# Designing an antibody against a PH domain-containing protein from Nitratifractor

Target, PH domain-containing protein (Nitratifractor): MIRRLKDKTLSRGLALALNSRIEKYGRILDLQLDSRNKRLELELLLNGETDPLQVQIENYEVREEAGHWYLLAKELKSSREWIDTLAREYLSQRPLEIPERYARMLKMVI

Starting antibody Fv, heavy and light chains, each numbered sequentially from its first residue: VH: EVKLHQSGAELVNPGASVKISCKAPGYDLKFFRIEWVKQRPGHGLEWIGEIRPYYGSTNYNEKFKDKATFTADTSSNTAYMQLSSLTSDDSAVYYCAKPRFLYWGQGTTVTVSS VL: DIELTQSPSSMYASLGERVTITCKASQDVYDKVNWFQQKPGKSPKTLIYHADILMDGVPSRFSGSGSGQDYSLIISSLEFEDMGIYYCLQGDDDPKTFGGGTKLELK

Computed backbone of the complex, before any changes:
Amino acid sequence: MIRRLKDKTLSRGLALALNSRIEKYGRILDLQLDSRNKRLELELLLNGETDPLQVQIENYEVREEAGHWYLLAKELKSSREWIDTLAREYLSQRPLEIPERYARMLKMVI
Amino acid sequence: EVKLHQSGAELVNPGASVKISCKAPGYDLKFFRIEWVKQRPGHGLEWIGEIRPYYGSTNYNEKFKDKATFTADTSSNTAYMQLSSLTSDDSAVYYCAKPRFLYWGQGTTVTVSS
Amino acid sequence: DIELTQSPSSMYASLGERVTITCKASQDVYDKVNWFQQKPGKSPKTLIYHADILMDGVPSRFSGSGSGQDYSLIISSLEFEDMGIYYCLQGDDDPKTFGGGTKLELK
């Protein structure tokens, strides 16, 4: 119960923060965090499309580098296989910066 | 591509069980949640719960956790809902739907005889 | 549980008329509202998701608007084929919940 409430609150904050990073590619319509299993589920509407992309991220990690905090997607799957390959290569090389507050919450969530 | 095909209508006795299938052609099932919904005349639409077939994880509406059981077979791209201990209140049309209710199955009518 | 109050429960409208159906949530649902049309004996058909995004193949006379707790489905010019029952759904918090429906009939 407490973890579910924290996950819900963090999901909304992460969606807002991540939307600012990807806005030229699309927007996140929904984000669901499962901190127990280190999973994220996203509903992402890519610019120019009408059906959302379903994205599953597993085994995420939070990394601090020079005072900046990053979310690393260790395993990524989506409803479109060609995007899986491209996104996996891109995200593994370019971790997504997130606000320190959410990074610390992700590391602390039980 | 996004069509969901459900099993046919069921006429069953009180106290019995029924298992409804929901087939999603192609390989999409393992990347999507499958939602289950009940519709009765005069009672509207009720969310029963969802399954994430890839993980095998389920999330039930508290009202239905002792009534419904979700399973999935990703190799056949089919999700299932079993309804147990049937009563007349379980007579309804049951739908499956793909993520966020974007695409609905055709429905399965369950009639519990008196 | 988030309660969705849908208005009106039924209505009559003429061809070409602008129709507005409303859905009020008991709390903020962060635009995670879908609108469905259901015709007699048929399964629901999603028209709009995430408050204002039109599904492929849905006529442009349908639109959605709203934020927070208040959402609307709008049919700009009613067609004969638009008769049926309309429902809203919130997908923000479990259990996911539906509005009571709006039966739309042509005069």

The structures here, and every change in binding described with them, are a computational model's predictions; nothing was observed in an experiment.

## The center of CDR-H1 and its light-chain neighbors

The first variant combined R to Y at heavy position 33, in CDR-H1, with I to Q at light position 53, in CDR-L2. Heavy R33 hydrogen-bonded to target Q32, while light I53 packed against target L29 and L45. Here is the call for the pair: binding was predicted to go down, so the starting design remained the incumbent. Heavy Y33 made no lasting contact, and light Q53 kept only L45. A likely reason is that polar glutamine suits a greasy patch poorly, though the loss at heavy 33 may have mattered as much.

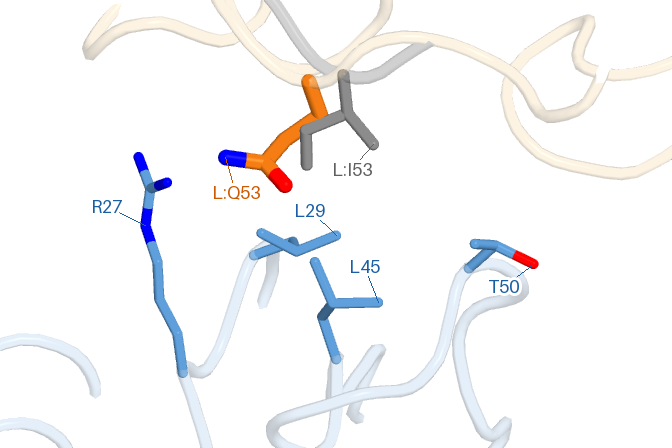
Light I53Q beside target R27, L29, L45 and T50, with the old side chain in gray, the new one in orange and the target's residues in blue. Throughout, dashed lines are the polar contacts of just the one model drawn; the description keeps to bonds found in a majority of the models.

Next came F to Y at heavy position 32, in CDR-H1, and P to T at heavy position 99, in CDR-H3. F32 lay against target Q54 and S79; P99 only grazed Q54. This variant was predicted to bind the target about as strongly as the incumbent, which was kept. Y32 still packed on Q54, and T99 made only marginal contacts. Tyrosine preserves the aromatic ring, which probably explains why little changed.

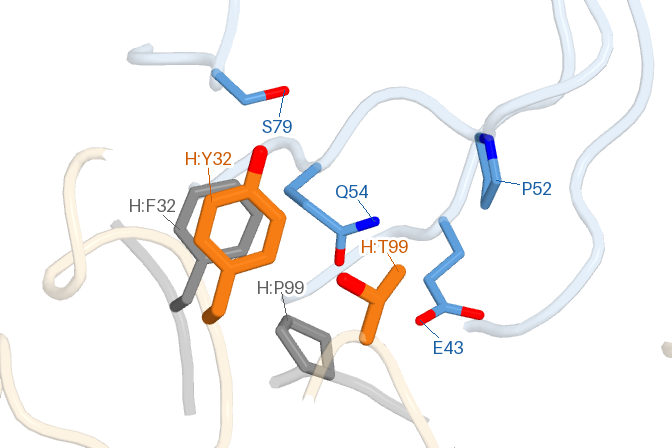
Heavy F32Y and P99T near target E43, P52, Q54 and S79.

A four-part variant followed: Y to R at heavy position 27, Y to D at heavy position 54, D to Y at light position 92 and D to K at light position 93. Heavy Y54, in CDR-H2, packed on and hydrogen-bonded to target K77. Light D92, in CDR-L3, held target R12 by a salt bridge and K8 through its backbone. Light D93 sat at the edge of K8, and heavy Y27 had no lasting contact. Relative to the incumbent, the set was predicted to weaken the association greatly, and it was dropped. The model gave no trustworthy placement, so new contacts cannot be read. Replacing acids with a neutral and a basic residue beside basic target residues plausibly contributed, but no single replacement can be blamed.

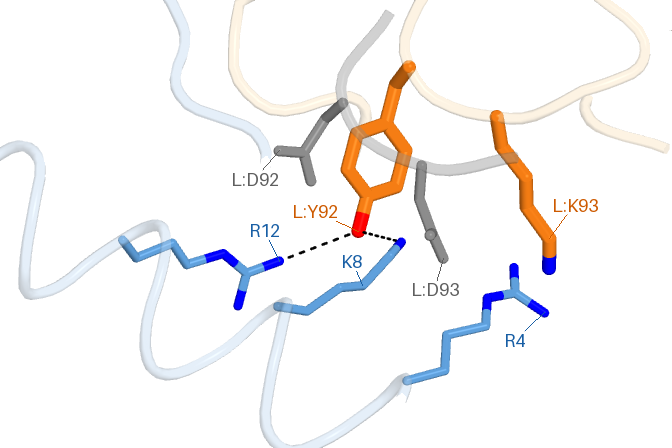
Light D92Y and D93K near target R4, K8 and R12.

## CDR-H2 and the tip of CDR-H3

The next variant carried Y to R at heavy position 54 and L to H at heavy position 102. Y54 touched target K77, and L102, in CDR-H3, packed on target P52. Here is the call for the two together: binding was predicted to go up, and both replacements were carried forward in a new incumbent. R54 now hydrogen-bonded to target Q56 and formed a salt bridge with E58, while H102 stayed on P52. Arginine's positive charge suits E58, a likely source of the gain, though the pair was not separated here.

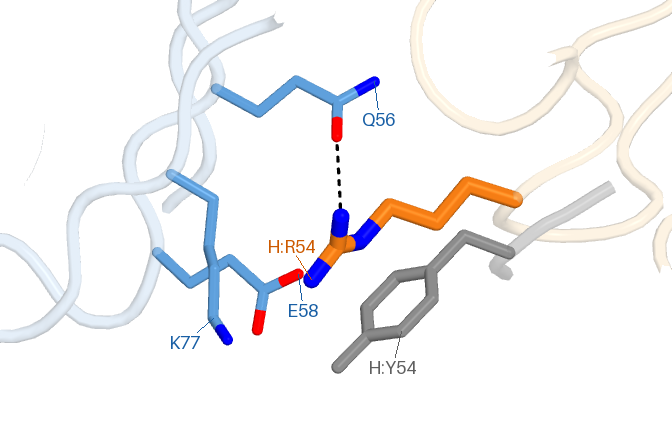
Heavy Y54R near target Q56, E58 and K77.

Four heavy-chain replacements were then combined: F to Y at position 32, R to K at 52, R to N at 100 and H to L at 102. F32 packed on target Q54, R52 bound E41 and Q32, R100 formed salt bridges with D30 and E43, and H102 lay on P52. This variant was predicted to bind about as strongly as the incumbent, which stood. K52 kept its partners, N100 kept a hydrogen bond to E43, and Y32 and L102 packed as their predecessors had. Lysine retains the positive charge facing E41, which may be why position 52 tolerated it.

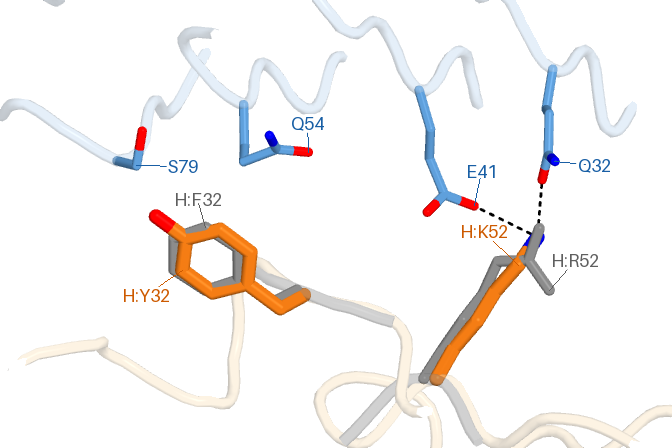
Heavy R52K and F32Y near target Q32, E41, Q54 and S79.

Another variant paired Y to R at heavy position 27 with F to Y at heavy position 32. Y27 only brushed target D51, and F32 packed on Q54. Relative to the incumbent, the pair was predicted to leave the association unaltered, and neither was adopted. R27 found no lasting partner, while Y32 again covered Q54. With so little contact at position 27 before or after, a flat result is unsurprising.

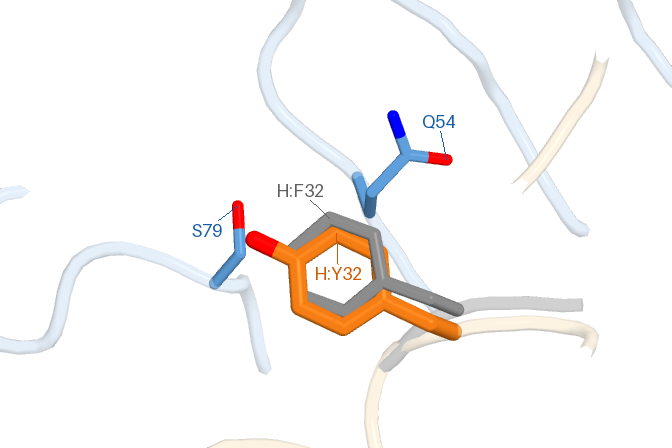
Heavy F32Y near target Q54 and S79.

## Heavy F31 and the acidic light-chain loops

This variant joined F to K at heavy position 31, Y to F at heavy 103, D to G at light 52 and D to E at light 93. Heavy F31 packed on target K77, S78 and S79; heavy Y103 packed on and hydrogen-bonded to D51. Light D52 bridged to R27, and light D93 to R4 and K8. Here is the call for the set: binding was predicted to go down, and the incumbent stayed. K31 reached target E81 in a salt bridge, but F103 and G52 made no lasting contacts and E93 only skimmed K8 and R12. Glycine cannot supply the charge that had held R27, one probable part of the loss.

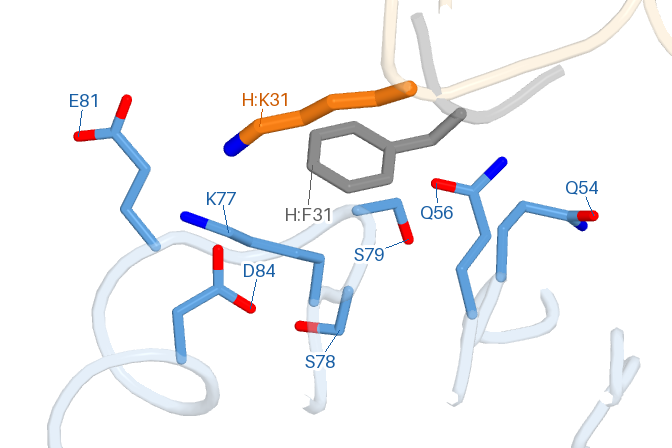
Heavy F31K near target Q54, Q56, K77, S78, S79, E81 and D84.

K to R at heavy position 30 was next tried with D to E at light position 93. K30 hydrogen-bonded to target Q56 through its backbone, and D93 held R4 and K8. This variant was predicted to bind about as strongly as the incumbent, so nothing was carried over. R30 kept the backbone contact, and E93 bridged to R12 instead. Both replacements conserved charge, which fits the small effect.

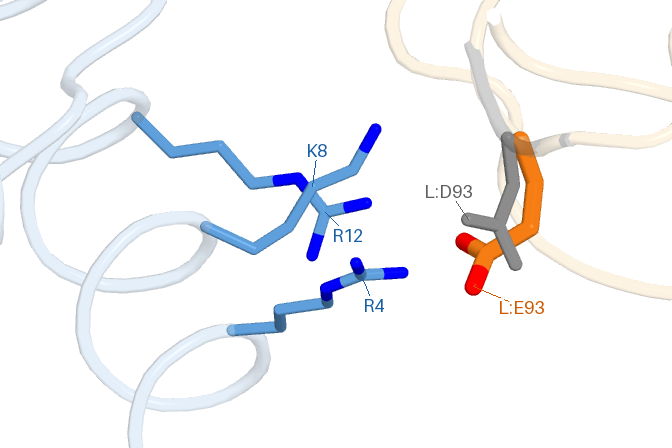
Light D93E near target R4, K8 and R12.

A heavy-chain set then brought F to I at position 31, F to Y at 32, R to K at 52 and H to L at 102. The old residues touched target K77, S78 and S79 from position 31, Q54 from 32, Q32 and E41 from 52, and P52 from 102. Relative to the incumbent, the set was predicted not to alter the association, and it was set aside. I31 spread onto Q54 and Q56 as well, K52 kept E41 but lost Q32, and L102 remained on P52. Isoleucine is still hydrophobic, so it could plausibly stand in for phenylalanine.

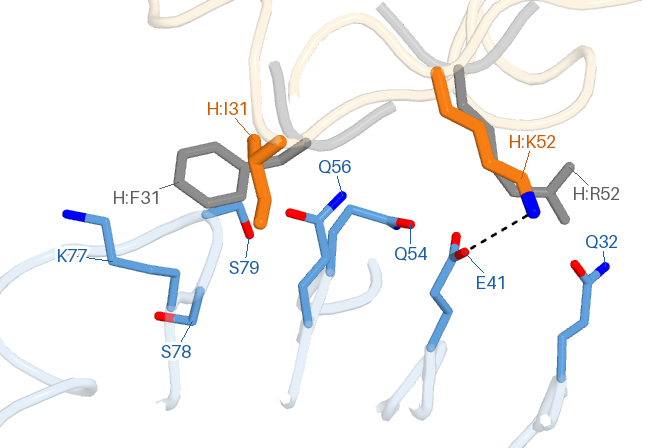
Heavy F31I and R52K near target Q32, E41, Q54, Q56, K77, S78 and S79.

Two arginines came next: Y to R at heavy position 103 and Y to R at light position 30, in CDR-L1. Heavy Y103 touched target D51, and light Y30 packed on target R12. Here is the call for both: binding was predicted to go down, leaving the incumbent in place. Heavy R103 gained a salt bridge with D51, but light R30 brought like charge close to R12. That repulsion is a reasonable suspect, although heavy R100 also lost its hold on D30.

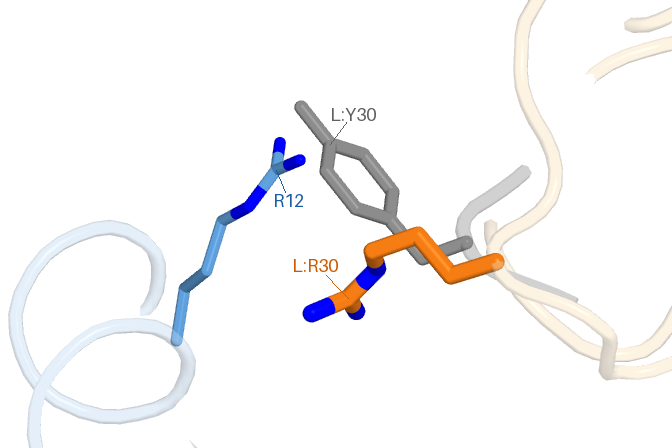
Light Y30R near target R12.

## CDR-H1 aromatics and their charged surroundings

F to W at heavy position 31 was combined with K to N at light position 32, in CDR-L1. F31 lay over target K77, S78 and S79, and light K32 formed a salt bridge with D30. This variant was predicted to bind less strongly than the incumbent, and it was rejected. W31 packed more widely, reaching Q54 and Q56, but light N32 merely grazed L29. Uncharged asparagine could not replace the salt bridge, which may explain the loss despite the larger ring at 31.

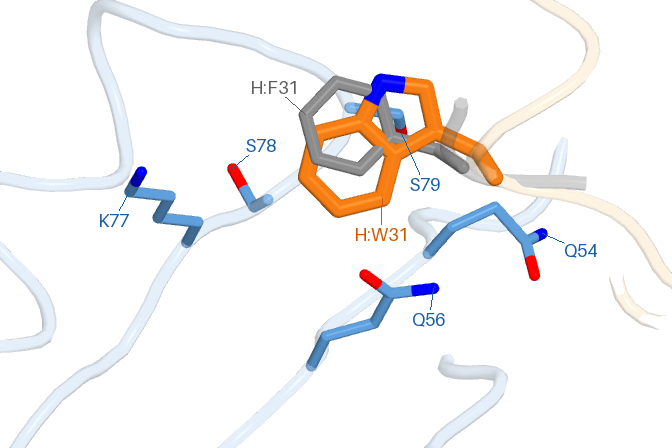
Heavy F31W near target Q54, Q56, K77, S78 and S79.

The following variant held F to L at heavy position 31, F to Y at heavy 32, R to L at heavy 100 and D to Y at light 56. F31 packed on target K77, S78 and S79, F32 on Q54, and light D56 on T50; R100 bridged to D30 and E43. Relative to the incumbent, the set was predicted to leave the association unchanged, and it was not adopted. L31, Y32 and light Y56 kept those contacts, while L100 packed on L29, E43 and P52. Heavy R33 gained salt bridges with E41 and E43, which may have offset the charge lost at 100.

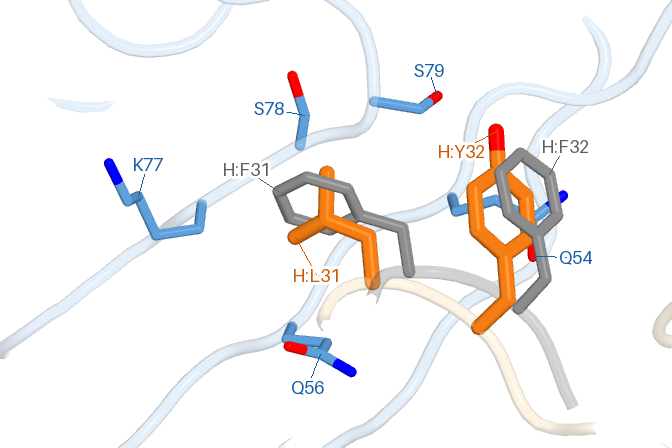
Heavy F31L and F32Y near target Q54, Q56, K77, S78 and S79.

F to W at heavy position 31 returned with R to Y at heavy 33, R to N at heavy 100 and D to E at light 94. R33 bridged to target D30 and hydrogen-bonded to Q32, R100 held D30 and E43, F31 packed on K77, S78 and S79, and light D94 only brushed R4. Here is the call for the group: binding was predicted to go down, and the incumbent was retained. W31 shifted onto Q56, E58 and K77, Y33 barely met E41, N100 kept E43, and light E94 had no lasting contact. Losing positive charge at 33 and 100 together, opposite target acids, is a plausible cause.

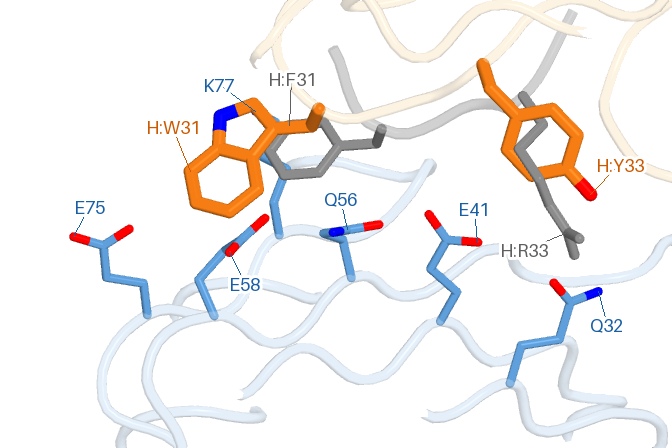
Heavy F31W and R33Y near target Q32, E41, Q56, E58, E75 and K77, with the old binder laid onto the new pose.

## The light-chain face and the ends of the heavy loops

F to Q at heavy position 32 and H to N at heavy 102 were joined by Y to W at light position 49, a framework residue, and H to E at light 50, in CDR-L2. The heavy pair packed on target Q54 and P52. Light Y49 packed on L29 and P52 and its side chain hydrogen-bonded to the backbone of T50; light H50 did likewise with L29. This variant was predicted to bind far less strongly than the incumbent, which stayed in place. The model could not settle on a pose, so the contacts do not explain the failure or separate its causes.

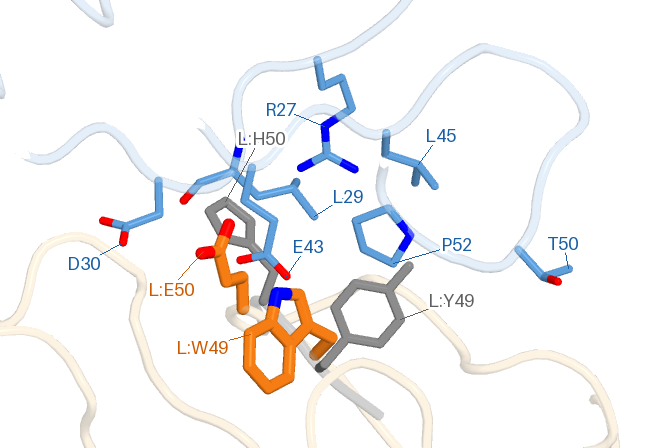
Light Y49W and H50E near target R27, L29, D30, E43, L45, T50 and P52, with the variant laid onto the earlier design's pose.

F to I at heavy position 31 was then paired with D to T at light position 94. F31 covered target K77, S78 and S79, and light D94 only skirted R4. Relative to the incumbent, the pair was predicted not to alter the association, and it was passed over. I31 again extended to Q54 and Q56, while light T94 touched R4 no more firmly than before. One hydrophobic side chain for another probably cost little.

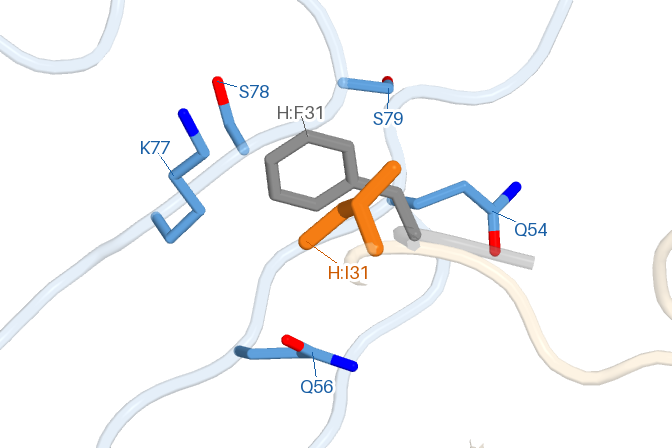
Heavy F31I near target Q54, Q56, K77, S78 and S79.

Y to F at heavy position 27, R to H at heavy 54, R to S at heavy 100 and D to G at light 93 made up another variant. Y27 grazed target D51, R54 held Q56 and E58, R100 held D30 and E43, and light D93 held R4 and K8. Here is the call for the four: binding was predicted to go down, and none was kept. F27 and H54 made no lasting contacts, S100 retained a hydrogen bond to E43, and light G93 only approached K8. Removing several charged partners at once likely hurt, without showing which mattered most.

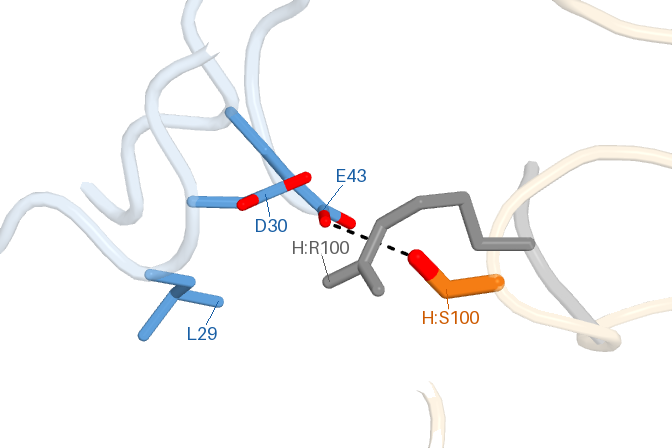
Heavy R100S near target L29, D30 and E43.

A further variant brought F to Y at heavy position 32, I to L at light 53, D to T at light 94 and K to Y at light 96. Heavy F32 packed on target Q54, and light I53 on R27, L29 and L45; light D94 skirted R4, and light K96 had no lasting contact. This variant was predicted to bind more strongly than the incumbent, and all four replacements were adopted. Y32 stayed on Q54, L53 on L29 and L45, T94 hydrogen-bonded to R4, and Y96 came near Q32. T94's polar contact may have helped, but the gain cannot be assigned, and heavy R54 lost its salt bridge with E58.

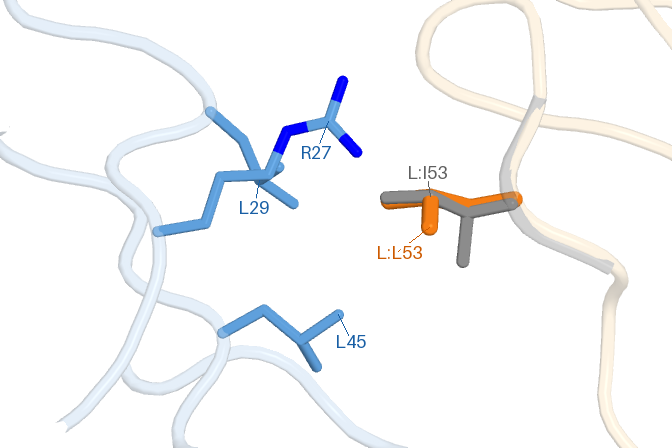
Light I53L near target R27, L29 and L45.

This became the best design overall, predicted to bind far better than the start, with an interface modelled at moderate confidence: VH: EVKLHQSGAELVNPGASVKISCKAPGYDLKFYRIEWVKQRPGHGLEWIGEIRPRYGSTNYNEKFKDKATFTADTSSNTAYMQLSSLTSDDSAVYYCAKPRFHYWGQGTTVTVSS VL: DIELTQSPSSMYASLGERVTITCKASQDVYDKVNWFQQKPGKSPKTLIYHADLLMDGVPSRFSGSGSGQDYSLIISSLEFEDMGIYYCLQGDDTPYTFGGGTKLELK

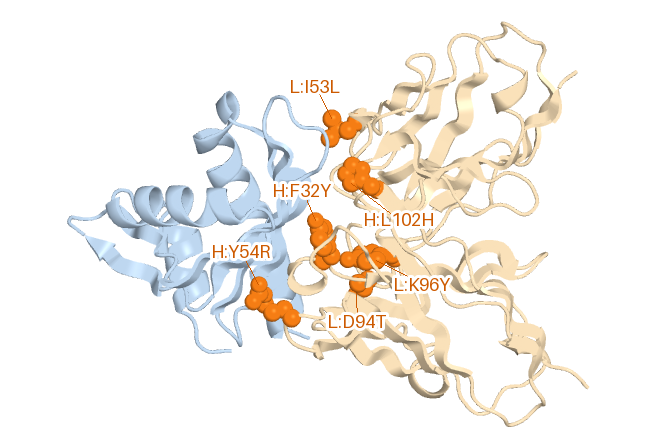
The whole final complex, with the target in pale blue, the binder in pale orange and the side chains that differ from the start as orange spheres.

## What this target wants from a binder

The predictions favor matching charge on both chains. On the light chain, acids at 52, 92 and 93 face target R27, R12, K8 and R4. Glutamate at 93 held level in one pair, whereas variants with glycine or lysine there fared worse. Basic side chains suit light 32 and heavy 33 and 52, opposite target D30 and E41; lysine served at heavy 52. Arginine was the best choice tried at heavy 54, although its salt bridge with E58 was absent from the final model. Heavy 100 is less clear: asparagine and leucine were tolerated in some combinations, while asparagine and serine also appeared in weaker ones.

Hydrophobic side chains suit heavy 31, where isoleucine and leucine held level, and light 53, which faces L29 and L45. Heavy 32 accepted phenylalanine or tyrosine over Q54, and heavy 102 accepted leucine or histidine over P52. The predictions advise against arginine at light 30 near R12, glutamine at light 53, and loss of charge at heavy 33 or light 32. These cautions come from combined replacements, so each remains a suspicion until tested alone.